# Antibody Fv mutations against amicyanin

The target was amicyanin from Nitrosocosmicus, possibly a single domain of the full protein.

Target sequence: MTINRGDKLIWVNKDFGIHTVTENQGLFGSKALRPDQTFEFTFENAGTYDYHCKLHPEMVGKIIVN

Starting Fv: VH: QVQLVQSGAEVKKPGASVKVSCKASGYTFTDYFINWVRQAPGQGLEWIGVIRPGTGKTWLDQKFKDRVTITVDKSTSTAYMELSSLRSEDTAVYYCARAKSTTLLMEYWGQGTLVTVSS VL: EIVLTQSPATLSLSPGERATLSCRASESVTHEDEHFLNWFQQKPGQPPKLLIHAASTLMSGVPSRFSGSGSGTDFTLTISSLEPEDFAVYFCQQILKLPHTFGGGTKVEIK

Structure prediction before any mutation:
Amino acid sequence: MTINRGDKLIWVNKDFGIHTVTENQGLFGSKALRPDQTFEFTFENAGTYDYHCKLHPEMVGKIIVN
Amino acid sequence: QVQLVQSGAEVKKPGASVKVSCKASGYTFTDYFINWVRQAPGQGLEWIGVIRPGTGKTWLDQKFKDRVTITVDKSTSTAYMELSSLRSEDTAVYYCARAKSTTLLMEYWGQGTLVTVSS
Amino acid sequence: EIVLTQSPATLSLSPGERATLSCRASESVTHEDEHFLNWFQQKPGQPPKLLIHAASTLMSGVPSRFSGSGSGTDFTLTISSLEPEDFAVYFCQQILKLPHTFGGGTKVEIK
Repeated sequence: MTINRGDKLIWVNKDFGIHTVTENQGLFGSKALRPDQTFEFTFENAGTYDYHCKLHPEMVGKIIVN
Repeated sequence: QVQLVQSGAEVKKPGASVKVSCKASGYTFTDYFINWVRQAPGQGLEWIGVIRPGTGKTWLDQKFKDRVTITVDKSTSTAYMELSSLRSEDTAVYYCARAKSTTLLMEYWGQGTLVTVSS
Repeated sequence: EIVLTQSPATLSLSPGERATLSCRASESVTHEDEHFLNWFQQKPGQPPKLLIHAASTLMSGVPSRFSGSGSGTDFTLTISSLEPEDFAVYFCQQILKLPHTFGGGTKVEIK
């Protein structure tokens, strides 16, 4: 996923399982998200941000901020 | 007043199927998950799966995924669980239980439906 | 799958005695100090009744003689002074990971 500096992303847990949004270097992280719970973060700096679920480490994502 | 009323007891032969209903009242049906849980006589509780009624999406325990179908009829506020290829070890009381999405707490349960599988 | 092991299987006590029920998980059901462990009570011919969630939080209407504690893999339900209506089977449940699982139960029976 690619966004611009200053953009806010909102993650919504649409699964029944509990998940987290945890940046691999610790720059941001959510609490345990139950269904329909959300986490949001505003990206002020350009770069590549890799993230995962702490409860399901194989669930990964990437944000590219220009 | 939240209420979950289940269909009556069933007696089935091995290899048959059973479909248990769970009629909800007293709340907005599409706002809450419906879980299915069973209990063999004298045994503990076993989670079967869950449905989000608003979308019809289901999540099933892997042990049941090939034999269980969970559905809803939103127009009657009724959830259904169908278990196929019945075996004697499927003899149990089957419960539906409502859970709020943001807590996952199974606070409201149906009265249970006894399914007996015998030759 | 997270396995919950309850002990003892049967607890034989008299009214007025303290009951201590154990639930052990095969892996942690605690994430960042939040405990995904619930307790249910079940009497014959009835569905389970949710008593405690988040290891220690009593549901509305549950008497204060019930309490829960623990973290990680080890959890305890305590009934400080047994009343006649407390003789039942108690189940722990975890909701951290799918499938949601229950313990095998502890039957609290009159001595």

The site lay mostly in target loops, covering K14 to I18, T20, S30 to A32, R34, P35, K54 and L55, with D36 and Q37 in a strand. Numbering is sequential along each chain rather than by an antibody scheme. All structures and binding effects here were computed, not measured, and may be mistaken. Each mutant was built on and compared with the incumbent, the best design up to that point.

## Heavy-chain T103R and L104F, light-chain E32L

Together, heavy-chain T103R and L104F and light-chain E32L were predicted to destabilize the complex, and the starting design stayed. In CDR-H3, the arginine found no lasting partner, while the phenylalanine kept leucine's contacts with target F16, I18 and P35. In CDR-L1, E32L traded a salt bridge to target K54 for packing against target K31. Heavy-chain S101 also lost its hydrogen bond to target D36. The lost polar pairings may have mattered, but no mutation could be blamed individually.

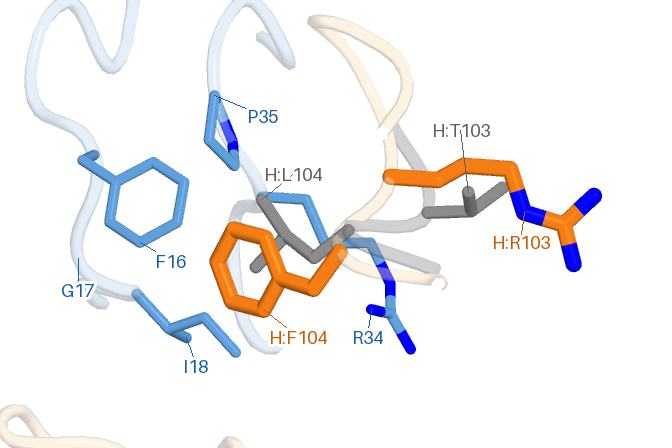
Heavy-chain L104F and T103R near target F16, I18, R34 and P35, with old side chains gray, new ones orange and target residues blue. Here and below, any dashes link polar atoms that lie close in one sampled model; the text follows the consensus of the predictions, so the two can differ.

## Heavy-chain R52K, light-chain E34Y and L96F

Combining heavy-chain R52K with light-chain E34Y and L96F was predicted to destabilize the complex severely, and the set was dropped. Heavy-chain R52 had formed a salt bridge with target D36, light-chain E34 another with target R34, and light-chain L96 had rested on target L55. The mutant could not be placed reliably on the target, so disruption of those charge pairs was only a possible cause.

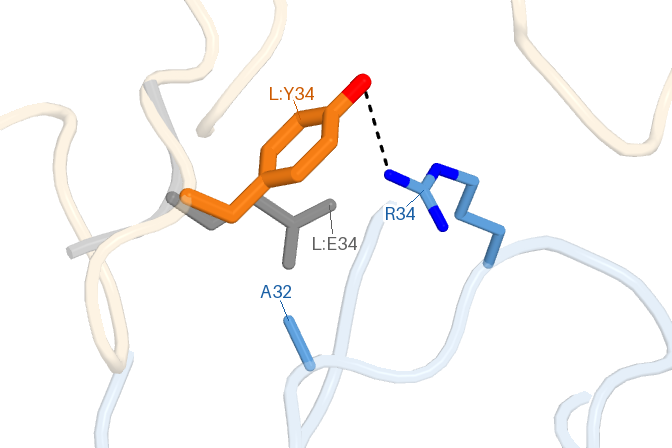
Light-chain E34Y with target A32 and R34.

## Heavy-chain T102E

Heavy-chain T102E left predicted stability about unchanged and was not kept. The CDR-H3 threonine had grazed target R34, P35 and Q37. Glutamate made a backbone hydrogen bond to target R34, but no salt bridge despite their opposite charges.

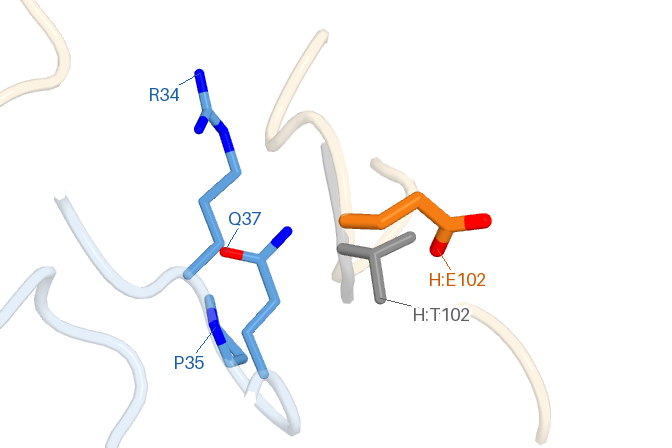
Heavy-chain T102E beside target R34, P35 and Q37.

## Heavy-chain L104S

With heavy-chain L104S, the complex was predicted to be about as stable as before, so leucine remained. Serine gave up the CDR-H3 leucine's packing against target F16, I18 and P35, only brushing the proline. Its neighbors may have compensated: heavy-chain T102 settled against target Q37, and heavy-chain T103 gained a backbone hydrogen bond to target R34.

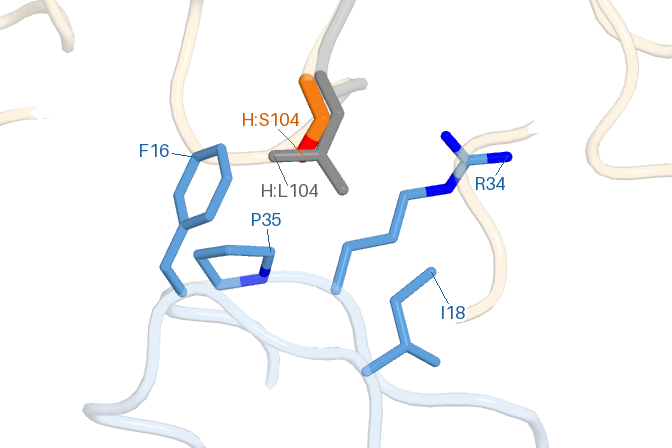
Heavy-chain L104S with target F16, I18, R34 and P35.

## Light-chain H31S

Light-chain H31S was predicted to stabilize the complex, and this mutant became the incumbent. The CDR-L1 histidine had pressed against target T20, A32, K54 and L55, whereas serine made only glancing contact. Next door, light-chain E32 gained packing against target K31. Removing the ring may have eased crowding and let the loop sit more comfortably.

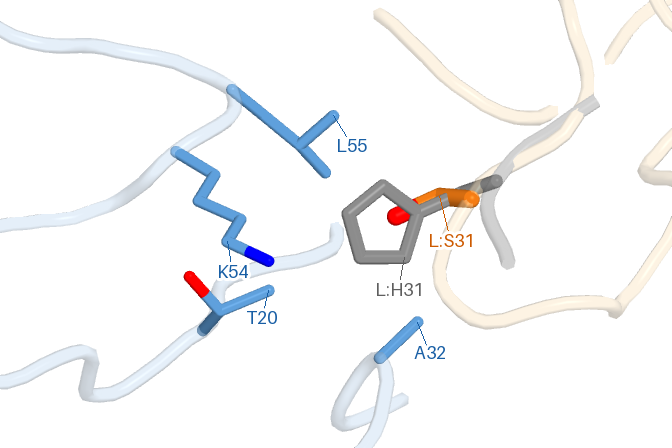
Light-chain H31S among target T20, A32, K54 and L55.

## Heavy-chain T103S

No appreciable change in stability was predicted for heavy-chain T103S, and the incumbent stood. Threonine and serine both just skimmed target R34, suggesting that the methyl group at this CDR-H3 position contributed little.

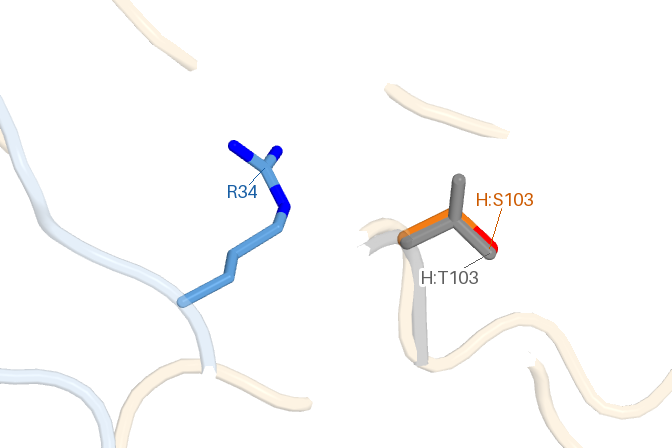
Heavy-chain T103S next to target R34.

## Heavy-chain F33L

Heavy-chain F33L, in CDR-H1, was predicted to stabilize the complex and was carried forward. Phenylalanine had touched target F16 and P35, while the smaller leucine reached only F16. Heavy-chain R52 and K57 now also lay against that target ring, and heavy-chain T102 against target D36. In exchange, heavy-chain W59 lost its hydrogen bond and packing with target D15, and heavy-chain L104 left target F16. The benefit may have come from this wider repacking rather than from leucine itself.

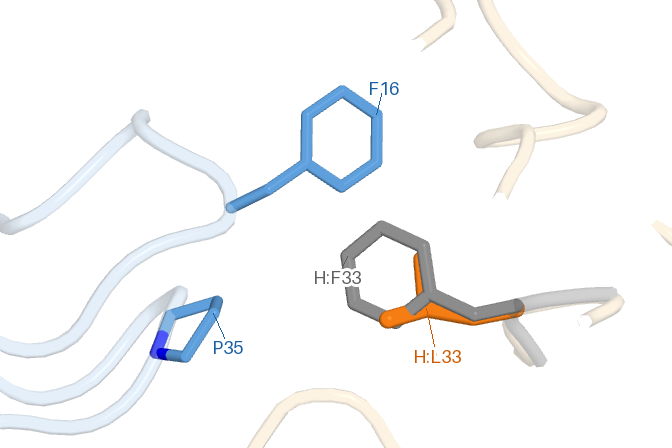
Heavy-chain F33L with target F16 and P35.

## Heavy-chain S101I

A less stable complex was predicted for heavy-chain S101I, which was discarded. The CDR-H3 serine had packed against target P35 and hydrogen-bonded to target D36. Isoleucine touched both but lost the hydrogen bond, and heavy-chain T102 lost contact with that aspartate too. Putting a hydrocarbon in place of a hydroxyl beside a carboxylate probably accounted for the cost.

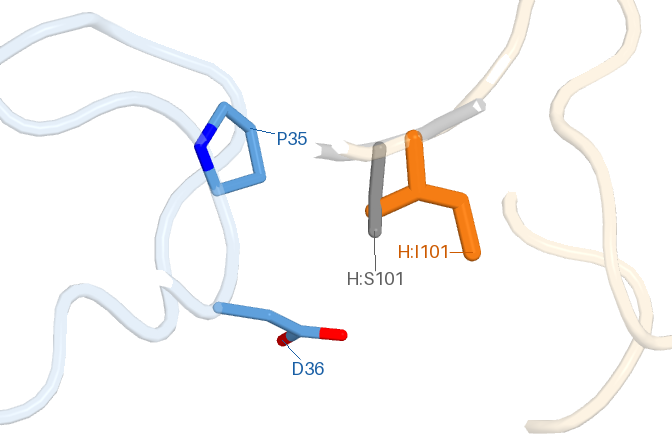
Heavy-chain S101I beside target P35 and D36.

## Light-chain L96I

Light-chain L96I was predicted to destabilize the complex, so the incumbent was retained. The CDR-L3 leucine had spanned target I18 and L55, but isoleucine reached only L55, and light-chain E32 came away from target K31. Because the two side chains are equal in size and similarly hydrophobic, the position of the branch probably mattered.

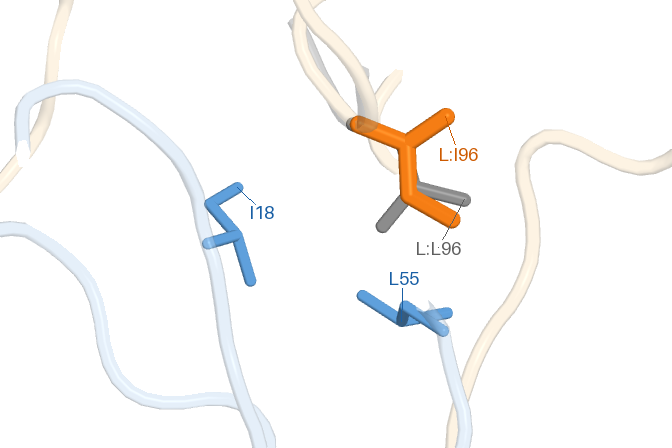
Light-chain L96I with target I18 and L55.

## Heavy-chain R52H and L104W, light-chain F36Y

The mutant carrying heavy-chain R52H and L104W with light-chain F36Y was predicted to destabilize the complex greatly and was rejected. Heavy-chain R52 had paired with target D36, heavy-chain L104 had covered target I18 and P35, and light-chain F36 had lain against target I18, A32 and R34. No dependable bound arrangement emerged, leaving the new contacts unknown. A shorter, mostly neutral histidine would be unlikely to preserve the salt bridge, and the other mutations added bulk near target I18.

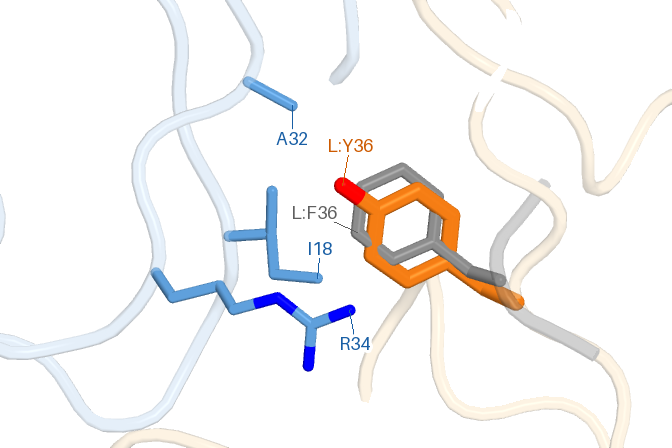
Light-chain F36Y near target I18, A32 and R34.

## Heavy-chain K57A and T103N, light-chain F36A

Heavy-chain K57A and T103N plus light-chain F36A brought a large predicted destabilization, and none was kept. Heavy-chain A57 still touched target F16, and heavy-chain N103 gained a backbone hydrogen bond to target R34. Light-chain A36, however, lost all the ring's packing against target I18, A32 and R34. The salt bridge from light-chain E34 to target R34 also went, as did light-chain L96's contact with target I18. Loss of the ring was the likeliest cause, though it was not tested alone.

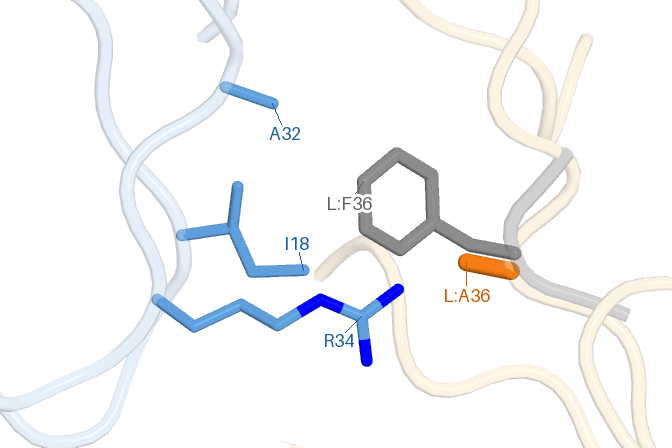
Light-chain F36A with target I18, A32 and R34.

## Heavy-chain L33F, W59Y and A99T

Heavy-chain L33F, W59Y and A99T were jointly predicted to stabilize the complex, giving a new incumbent. The restored phenylalanine again reached target P35 as well as F16. In CDR-H2, tyrosine lay against target F16 as tryptophan had, while position 99 in CDR-H3 made no persistent target contact before or after. Heavy-chain T102 lost a backbone hydrogen bond to target Q37, and light-chain L96 left target I18.

Since this mutant undid F33L yet improved on it, W59Y and A99T appeared to help as a pair when phenylalanine was present. The contacts did not explain why, and their separate shares were unknown.

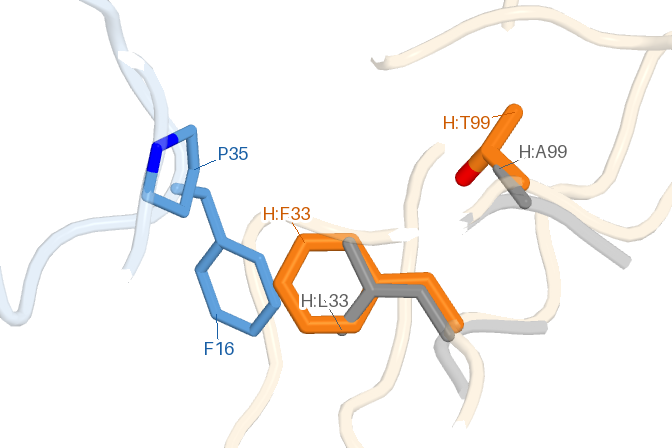
Heavy-chain L33F and A99T with target F16 and P35.

## Heavy-chain L104Y

The prediction for heavy-chain L104Y was a destabilized complex, and leucine stayed. Leucine had packed against target I18, R34 and P35. Tyrosine kept only the proline contact and added a hydrogen bond to the backbone of target F16. Heavy-chain T102 and T103 gained backbone hydrogen bonds, while light-chain K97 lost its bond to the backbone of target L55. The new bonds apparently did not repay the cost of accommodating the ring.

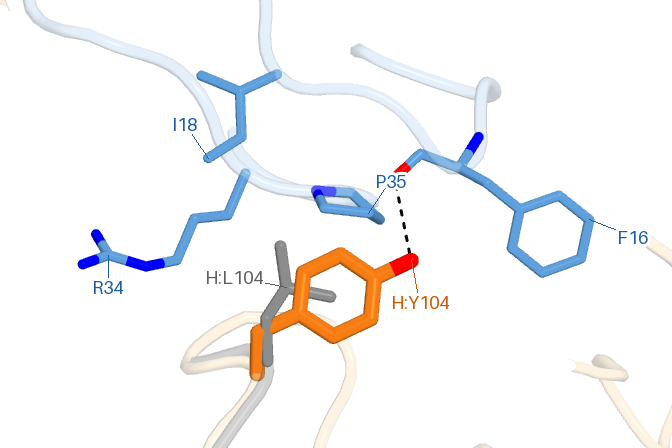
Heavy-chain L104Y among target F16, I18, R34 and P35.

## Heavy-chain Y59Q

Heavy-chain Y59Q was predicted to be roughly neutral and was not adopted. Glutamine rested against target F16 just as tyrosine had, suggesting that this position did not need an aromatic ring.

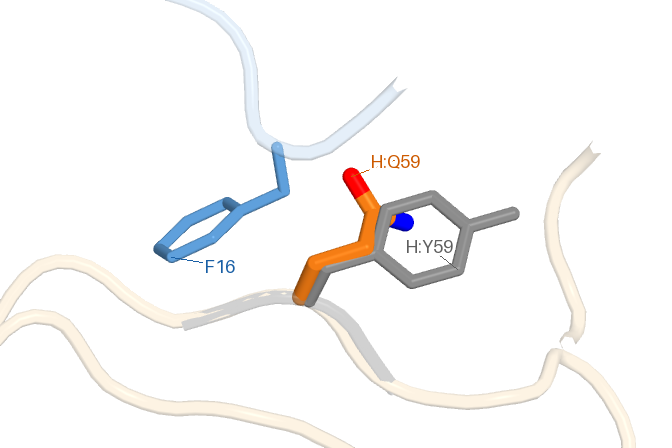
Heavy-chain Y59Q beside target F16.

## Heavy-chain K57W

Heavy-chain K57W was predicted to destabilize the complex and was set aside. Both side chains at this CDR-H2 position contacted target F16, so the contacts offered no explanation. Added bulk or the lost positive charge may have been responsible.

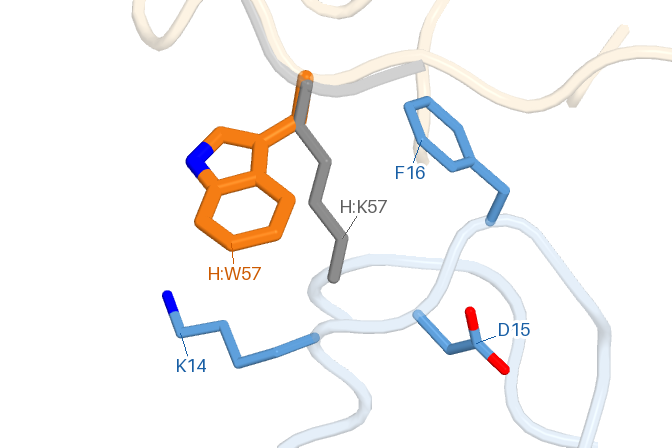
Heavy-chain K57W near target K14, D15 and F16.

## Final design: heavy-chain W59Y and A99T, light-chain H31S

The best design differed from the start by heavy-chain W59Y and A99T and light-chain H31S, with heavy-chain position 33 back at phenylalanine. Its complex was predicted to be far more stable than the starting one, and its interface was modelled with confidence.

Final Fv: VH: QVQLVQSGAEVKKPGASVKVSCKASGYTFTDYFINWVRQAPGQGLEWIGVIRPGTGKTYLDQKFKDRVTITVDKSTSTAYMELSSLRSEDTAVYYCARTKSTTLLMEYWGQGTLVTVSS VL: EIVLTQSPATLSLSPGERATLSCRASESVTSEDEHFLNWFQQKPGQPPKLLIHAASTLMSGVPSRFSGSGSGTDFTLTISSLEPEDFAVYFCQQILKLPHTFGGGTKVEIK

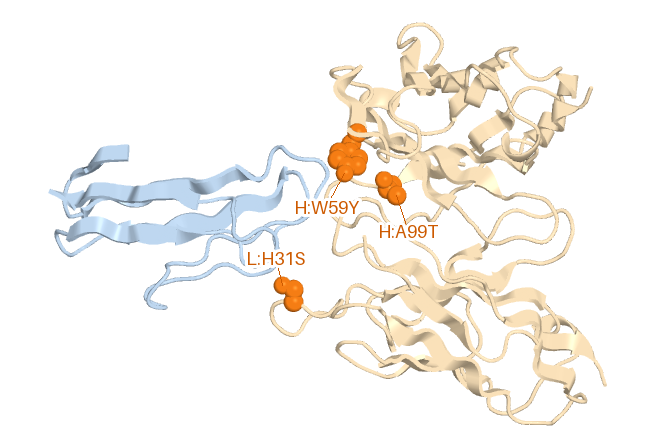
The whole final complex, with the target pale blue, the Fv pale orange and side chains that differ from the start as orange spheres.

The predictions favored a binder that surrounded target F16, here with heavy-chain F33, V50, R52, K57 and Y59 and light-chain L98. Phenylalanine and leucine each served at heavy-chain 33, and tyrosine or glutamine at heavy-chain 59. Around target I18 and L55, the favored designs kept phenylalanine at light-chain 36 and leucine at light-chain 96, with a small serine at light-chain 31. They also gave target charges polar partners: heavy-chain R52 and S101 for target D36, light-chain E34 for target R34, and light-chain E32 for target K54. Support for those salt bridges and for light-chain F36 came only from combined mutants.

The predictions disfavored isoleucine at heavy-chain 101 or light-chain 96, and tryptophan at heavy-chain 57. Heavy-chain 104 tolerated leucine or serine, but every mutant with an aromatic residue there fared worse, although only tyrosine was tested alone.